Interface variants of an antibody Fv against a DUF5615 domain-containing protein

The starting design is an antibody Fv modelled against a bacterial DUF5615 domain-containing protein, with both chains contacting it. All structures and binding effects here are computed predictions, and experiments might show otherwise.

Target sequence: MRILLDECIDRRFAKDIEGHEVLTVPQAGWAGIKNGELLSRAQLQFDTFVTMDRNLAFQQNIRQFTIAVIVLHAATNRLKDLRPLLPKLQLLLSTAPKGQVSSVGLD

Starting design: VH: QVQLQESGPGLVKPSQTLSLTCSFSGFSLSTPLNGVGWIRQPSGKGLEWLAHISSNDFKSYNPSLKSRLTISKDTSKNQVSLKITSVTAADTAVYFCAHSTRPSYYYAYWGQGTLVTVSS VL: DIQMTQSTSSLSASVGDRVTITCRASQSVGKRLNWYQQKPGKAVKLLIYYTSYLASGVPSRFSGSGSGTDYTLTISSLQQEDFATYFCQQDDSSTVTFGQGTKLEIK

In silico complex, binder last:
Amino acid sequence: MRILLDECIDRRFAKDIEGHEVLTVPQAGWAGIKNGELLSRAQLQFDTFVTMDRNLAFQQNIRQFTIAVIVLHAATNRLKDLRPLLPKLQLLLSTAPKGQVSSVGLD
Amino acid sequence: QVQLQESGPGLVKPSQTLSLTCSFSGFSLSTPLNGVGWIRQPSGKGLEWLAHISSNDFKSYNPSLKSRLTISKDTSKNQVSLKITSVTAADTAVYFCAHSTRPSYYYAYWGQGTLVTVSS
Amino acid sequence: DIQMTQSTSSLSASVGDRVTITCRASQSVGKRLNWYQQKPGKAVKLLIYYTSYLASGVPSRFSGSGSGTDYTLTISSLQQEDFATYFCQQDDSSTVTFGQGTKLEIK
């Protein structure tokens, strides 16, 4: 899978995601580009967008895009709070449907 | 100004390992969003994708050939290498390397190709 | 594996004709469909990426359309230099497959 991590996610987390091609928004050259414009660009080249923005579905009609969106529910964007989500994220990355929002958090 | 050139042995005997090198200029694999793919074309046939390597060292292979393929890069030399083990006459083809400027695998710039013949 | 089928292996047309080349995927490729031109003695050239985006330096008489499994390349007014073989290619996964090609010949 070709995975794009949102700008606020620690780039070291990209290295923790095994078996996929992972880039951050700044590494793609899109720093500062947000929401609908970001998804319009990302869908051309990526399979999945991973973010912490819980409001993205309220702001955008995700069904119009050819990219899956995964929202991480963590206390902070720090690596220590993101790493516990890795097992669930890894399972979801292979199955998350394009044009939909899926969520990952600790139960 | 992106240029790629393939080099290879020309002739390889069955069961040997075919080694190919792609030398390129006009981009670097130390810079994000760059990748190199290998594609082959048997005489009178279509294009068959073999492998891709990205600047972050992510590798992807044609599933039907995966056990025989190894792709690698030497970023300091601006080179990408492909090895194909246990070759047969079915591996006779023109081999191309090509450049992708994004994580997508559409190839904007191609080398001219190098013919490899597998013959006893 | 996603199989790409170009049902027409050879097409004859005259300079000035409108030419349409079709490509069908064995499953939806989410508009991740690219078109290439191959001429003898020349490098393979990217024409269209992501269904309809024109690659740099490609004349505006080339256009692409489609969705799901069915895609087309159109040349609005065929020129002498457009003799070539045209390939479709999908990149909807981490793997790549090409159509078998459509050879365009002058009447």
């Amino acid at each position: 899978m070709r995975i794009l991590l949102d700008e606020c996610i620690d780039r070291r987390f990209a290295k923790d995601i095994e078996g996929h091609e992972v880039l951050t928004v700044p590494q793609a050259g899109w720093a500062g580009i947000k929401n609908g414009e970001l998804l319009s660009r990302a869908q051309l080249q990526f399979d999945t967008f991973v973010t912490m923005d819980r409001n993205l579905a309220f702001q955008q009609n995700i069904r119009q895009f050819t990219i899956a969106v995964i929202v991480l529910h963590a206390a902070t964007n720090r690596l220590k709070d993101l790493r516990p989500l890795l097992p669930k994220l890894q399972l979801l990355l292979s199955t998350a449907p394009k044009g939909q929002v899926s969520s990952v958090g600790l139960d | 100004q992106v240029q790629l050139q393939e080099s290879g042995p020309g002739l390889v005997k069955p069961s040997q390992t075919l080694s190919l090198t792609c030398s390129f200029s006009g981009f670097s694999l130390s810079t994000p969003l760059n990748g190199v793919g290998w594609i082959r074309q048997p005489s009178g046939k279509g294009l068959e994708w073999l492998a891709h390597i990205s600047s972050n060292d992510f590798k992807s292979y044609n599933p039907s050939l995966k056990s025989r393929l190894t792709i690698s890069k030497d970023t300091s030399k601006n080179q990408v290498s492909l090895k194909i083990t246990s070759v047969t006459a079915a591996d006779t083809a023109v081999y191309f390397c090509a450049h992708s400027t994004r994580p997508s695998y559409y190839y904007a710039y191609w080398g001219q190709g190098t013919l490899v013949t597998v013959s006893s | 594996d996603i199989q790409m089928t170009q049902s027409t292996s050879s097409l004859s047309a005259s300079v000035g004709d409108r030419v349409t080349i079709t490509c069908r995927a064995s499953q939806s490729v989410g508009k991740r469909l690219n078109w290439y031109q191959q001429k003898p003695g020349k490098a393979v050239k990217l024409l269209i990426y992501y269904t309809s985006y024109l690659a740099s330096g490609v004349p505006s008489r080339f256009s692409g359309s489609g969705s799901g499994t069915d895609y087309t390349l159109t040349i609005s007014s065929l020129q002498q230099e457009d003799f070539a073989t045209y390939f479709c290619q999908q990149d909807d996964s981490s793997t790549v497959t090409f159509g078998q090609g459509t050879k365009l010949e002058i009447k």

Numbering is sequential along each chain, not by an antibody scheme. Binder residues are marked heavy-chain or light-chain, and unmarked residues belong to the target. The heavy chain lies against the target strand at E21 to L23, with its third loop reaching Q45 and F46. The light chain covers helix residues Q43 and L44, along with T66 and the charged R2, D47 and K98. Each candidate in this ranked series is made from, and compared with, the best so far, called the working design.

1. Under light-chain S93K, predicted affinity moves upward. The serine forms a backbone hydrogen bond to R2, whereas the lysine forms one to D47 and rests against M1. Light-chain R32 and light-chain S94 also gain hydrogen bonds, suggesting that the longer side chain helps seat the surrounding loops. The mutation is carried forward.

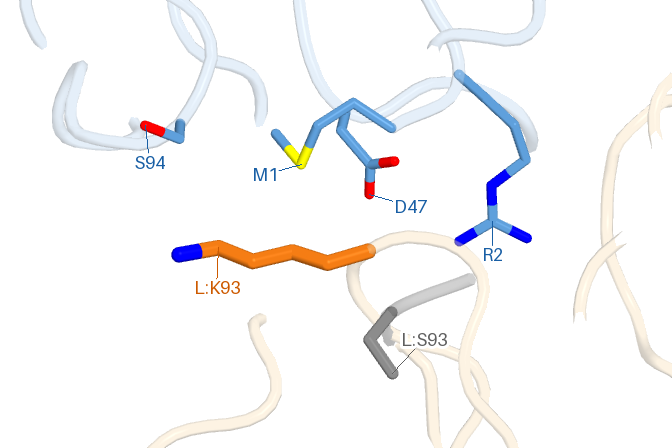
Light-chain S93K beside target M1, R2, D47 and S94, with the old side chain gray, the new one orange and target residues blue. These views use one predicted model apiece and draw its polar contacts as dashes; a bond that most other predictions lack is treated as absent in the text.

2. Heavy-chain Y105R seems to hurt modelled binding. A hydrogen bond to E21 becomes a salt bridge, but the light chain loses packing against M1, Q43 and Q45. The charge pair apparently cannot make up for replacing the aromatic ring, and tyrosine stays.

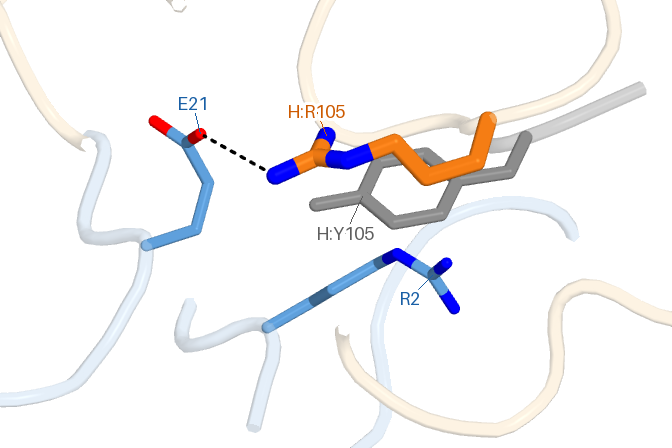
Heavy-chain Y105R with target R2 and E21.

3. As for heavy-chain R102Q, predicted binding is essentially unaffected. Arginine hydrogen-bonds to the A28 backbone and lies against Q45, while glutamine only grazes Q45. Those contacts seem to contribute little, and the working design is unchanged.

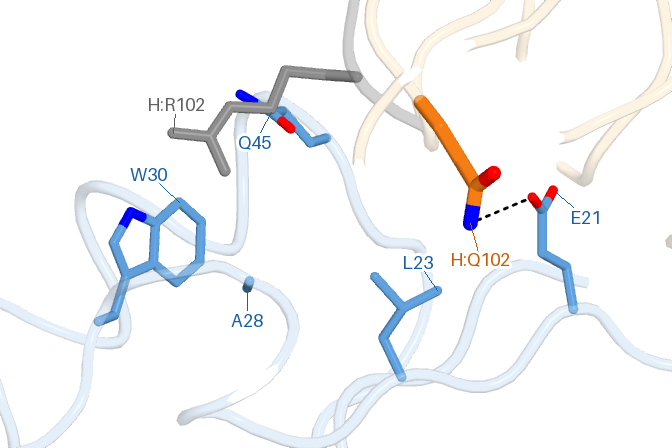
Heavy-chain R102Q with target L23, A28 and Q45.

4. With light-chain Y50T, computed affinity falls. Tyrosine spans Q43 and L44 and hydrogen-bonds to T66, but threonine retains only L44, and light-chain R32 loses its salt bridge to D47. Threonine is probably too short to link the helix and loop, and is not kept.

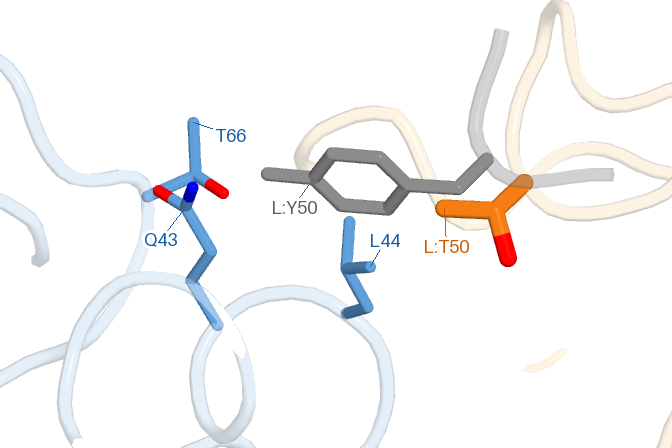
Light-chain Y50T with target Q43, L44 and T66.

5. Heavy-chain P103A/light-chain G30Y appears to help predicted binding. Proline contacts R2, L23, Q45 and F46, whereas alanine keeps only L23. In the light chain, tyrosine lies against T66 and K98, which glycine scarcely reaches, and light-chain R32 gains a hydrogen bond to the T66 backbone. Filling that space may help, but the two mutations cannot be credited separately. Both are carried forward.

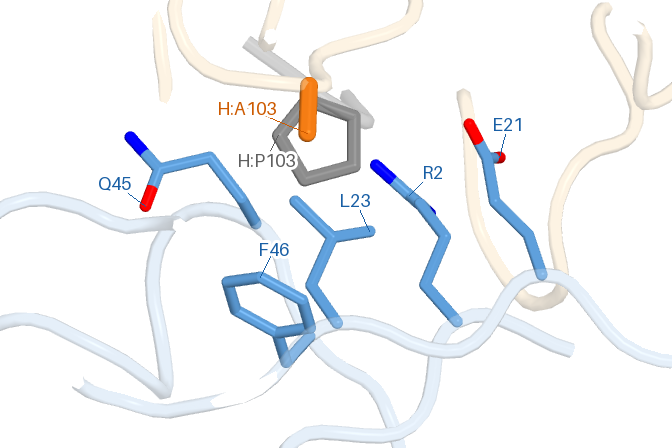
Heavy-chain P103A with target R2, L23, Q45 and F46.

6. In the case of light-chain Y30H, modelled binding is about the same. Histidine keeps the K98 contact and gives up T66, so a smaller ring appears sufficient. Tyrosine remains in the working design.

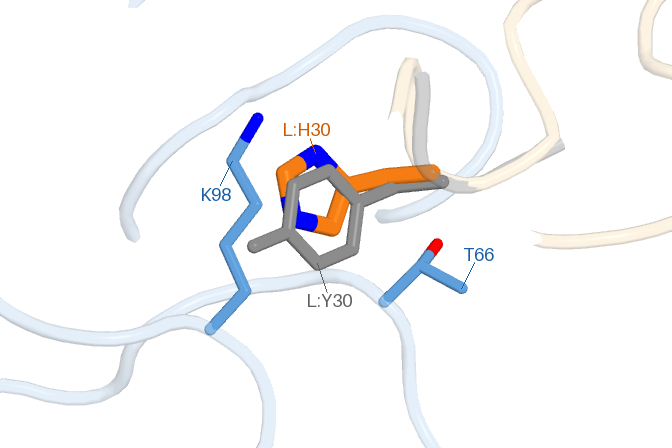
Light-chain Y30H with target T66 and K98.

7. Under light-chain R32Y/Y50M, predicted affinity drops sharply. Beforehand, the arginine hydrogen-bonds to the backbones of Q43, F46 and T66, and the tyrosine engages Q43, L44 and T66. The candidate cannot be placed reliably, so its contacts are unknown. Disruption of this network is a plausible cause, though neither mutation can be blamed alone. Both are discarded.

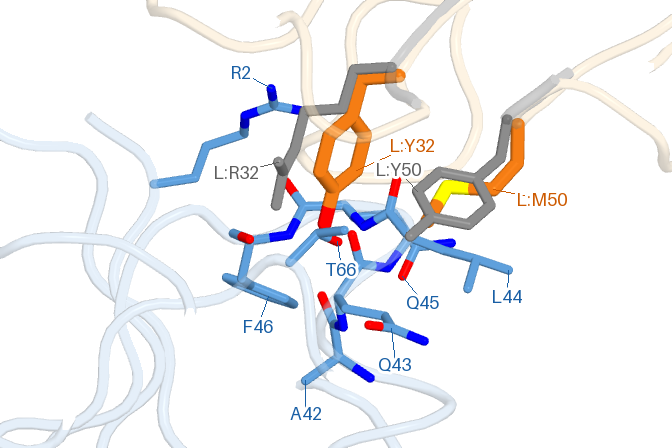
Light-chain R32Y/Y50M laid onto the earlier design's pose, with target R2, Q43, L44, F46 and T66.

8. Light-chain Y50N looks detrimental to computed binding. Asparagine hydrogen-bonds to the L44 backbone but lacks the ring's packing and its bond to T66, and light-chain R32 also releases the T66 backbone. A short polar group seems a poor substitute, so tyrosine stays.

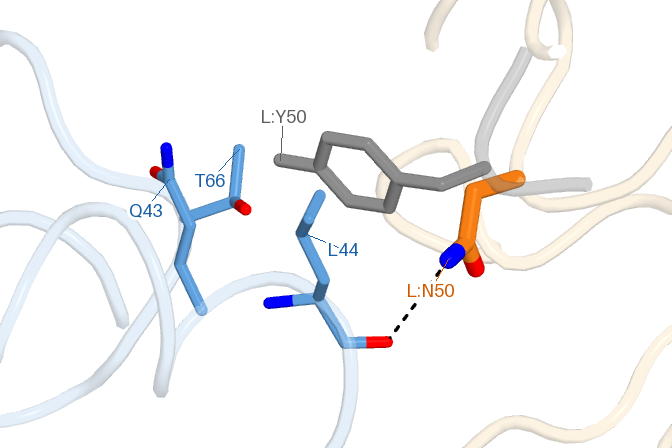
Light-chain Y50N with target Q43, L44 and T66.

9. With heavy-chain L33R, predicted binding suffers. Leucine touches A28, and arginine adds both packing against L23 and a hydrogen bond to the A28 backbone. These contacts do not explain the decline, although partly burying a charge could be costly. Leucine is retained.

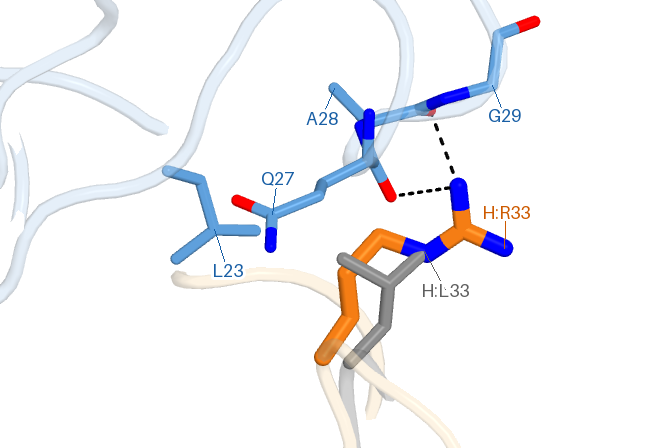
Heavy-chain L33R with target L23, Q27 and A28.

10. Under light-chain Y30Q/Y50I, expected affinity moves steeply downward. Glutamine keeps K98 and hydrogen-bonds to its backbone but leaves T66, while isoleucine keeps L44 and loses Q43 and T66. Light-chain R32 also loses its bonds to the F46 and T66 backbones. The pair probably loosens the hold around T66, and neither mutation is kept.

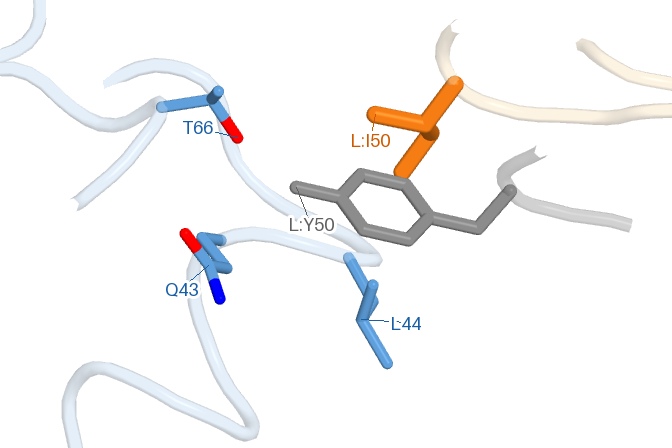
Light-chain Y50I with target Q43, L44 and T66.

11. Heavy-chain F58N appears to damage predicted binding severely. Phenylalanine lies against H20 and E21, whereas the asparagine candidate has no dependable modelled position. The broad ring may anchor this side of the interface as a small amide cannot, and it stays.

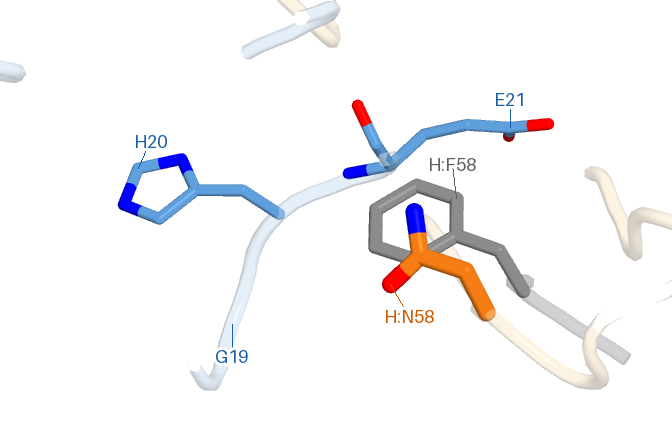
Heavy-chain F58N with target G19, H20 and E21.

12. As for light-chain K93S, modelled binding suffers. Restoring serine removes the M1 packing and the backbone hydrogen bond to D47, leaving a faint contact with R2. This agrees with the first candidate, and lysine is retained.

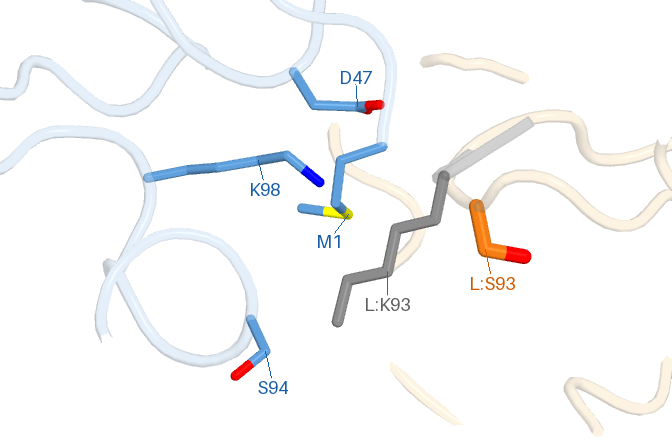
Light-chain K93S with target M1, D47, S94 and K98.

13. With heavy-chain N56D, predicted affinity declines. Asparagine only skims E21, V22 and L23, but aspartate places a negative charge near E21. Repulsion is the likely cost, and the mutation is dropped.

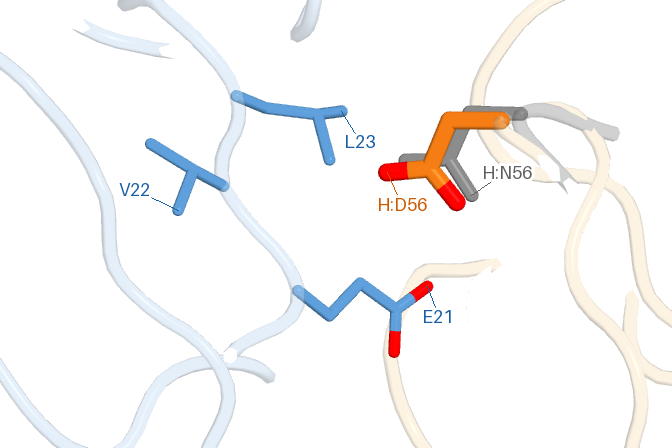
Heavy-chain N56D with target E21, V22 and L23.

14. Light-chain D91E seems neutral for computed binding. Glutamate preserves the backbone hydrogen bond to R2 and adds a salt bridge to it, a gain perhaps offset by having to order a longer side chain. Aspartate stays.

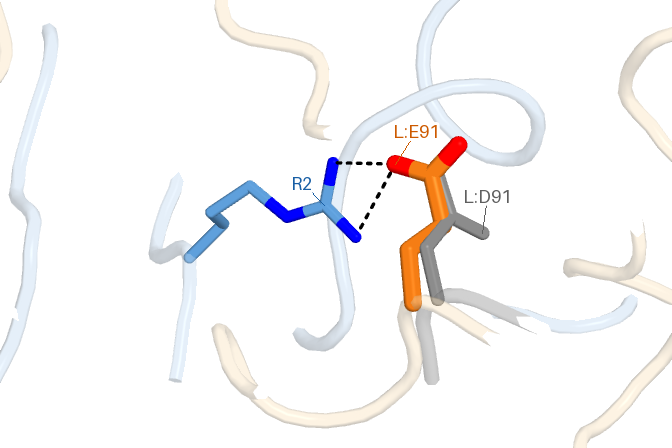
Light-chain D91E with target R2.

15. In the case of light-chain Y50F, predicted binding weakens. Phenylalanine still covers Q43 and L44 but cannot hydrogen-bond to T66. Since only the hydroxyl is removed, that bond probably matters, consistent with its loss in the threonine and asparagine candidates. Tyrosine is retained.

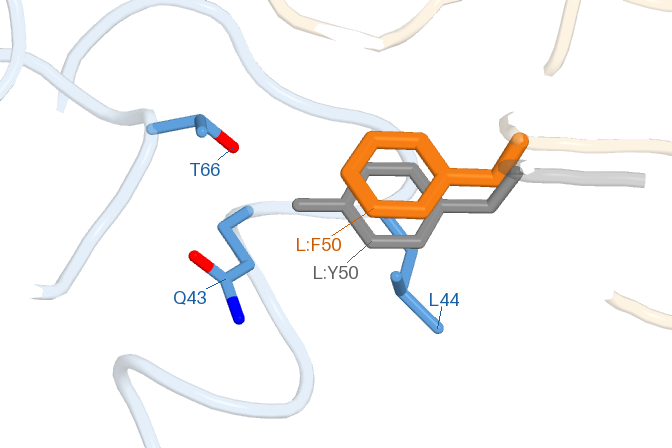
Light-chain Y50F with target Q43, L44 and T66.

16. Under light-chain Y53R, expected affinity hardly moves. Both side chains rest against L44, suggesting that arginine's hydrocarbon stem can stand in for the ring. The working design is unchanged.

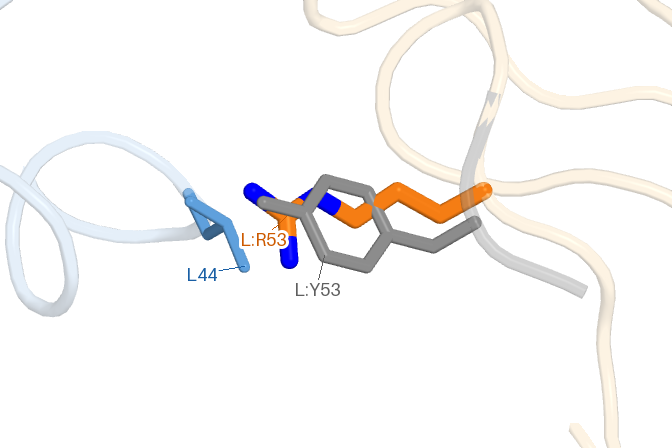
Light-chain Y53R with target L44.

17. Heavy-chain Y106D seems to help predicted binding. Tyrosine only brushes Q45, and aspartate makes no persistent target contact, so direct contacts do not explain the gain. The effect may be indirect, since heavy-chain A103 trades L23 for packing against F46 and a backbone hydrogen bond to Q45. The mutation is carried forward.

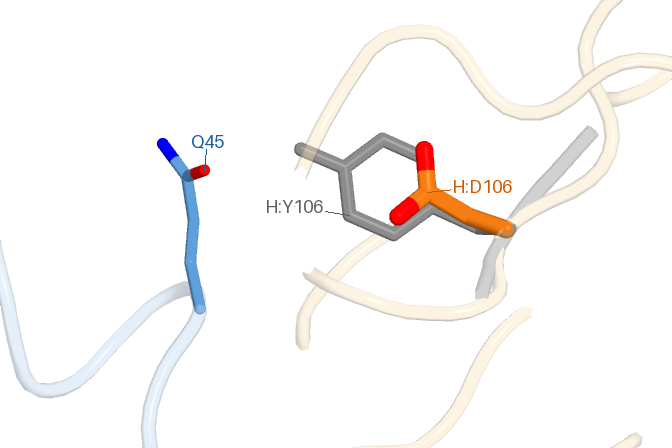
Heavy-chain Y106D with target Q45.

The best design overall is candidate 17, which combines heavy-chain P103A/Y106D with light-chain G30Y/S93K. Its predicted binding is far better than that of the starting design, and its interface is modelled with confidence.

Final design: VH: QVQLQESGPGLVKPSQTLSLTCSFSGFSLSTPLNGVGWIRQPSGKGLEWLAHISSNDFKSYNPSLKSRLTISKDTSKNQVSLKITSVTAADTAVYFCAHSTRASYDYAYWGQGTLVTVSS VL: DIQMTQSTSSLSASVGDRVTITCRASQSVYKRLNWYQQKPGKAVKLLIYYTSYLASGVPSRFSGSGSGTDYTLTISSLQQEDFATYFCQQDDKSTVTFGQGTKLEIK

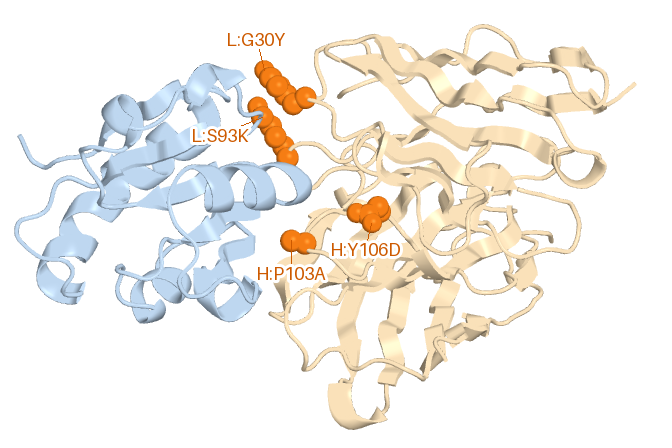
The final complex, with the target pale blue, the binder pale orange and side chains that differ from the start as orange spheres.

Against this target, the predictions favor two aromatic anchors: heavy-chain F58 against H20 and E21, and light-chain Y50, whose ring covers Q43 and L44 while its hydroxyl reaches T66. Light-chain R32 appears to support the latter through hydrogen bonds to the target backbone, although it is never varied alone. Lysine is preferred to serine at light-chain 93, beside M1 and D47. A ring at light-chain 30, against K98, is favored in combination with alanine at heavy-chain 103, and aspartate is preferred to tyrosine at heavy-chain 106. Heavy-chain 102 and light-chain 53 and 91 tolerate the replacements tried.

Along the target surface from E21 to A28, the predictions favor the uncharged heavy-chain residues L33, N56 and Y105. They argue against aspartate at heavy-chain 56, against arginine at heavy-chain 33 or 105 even where it offers a new polar contact, and against trading either aromatic anchor for a smaller side chain.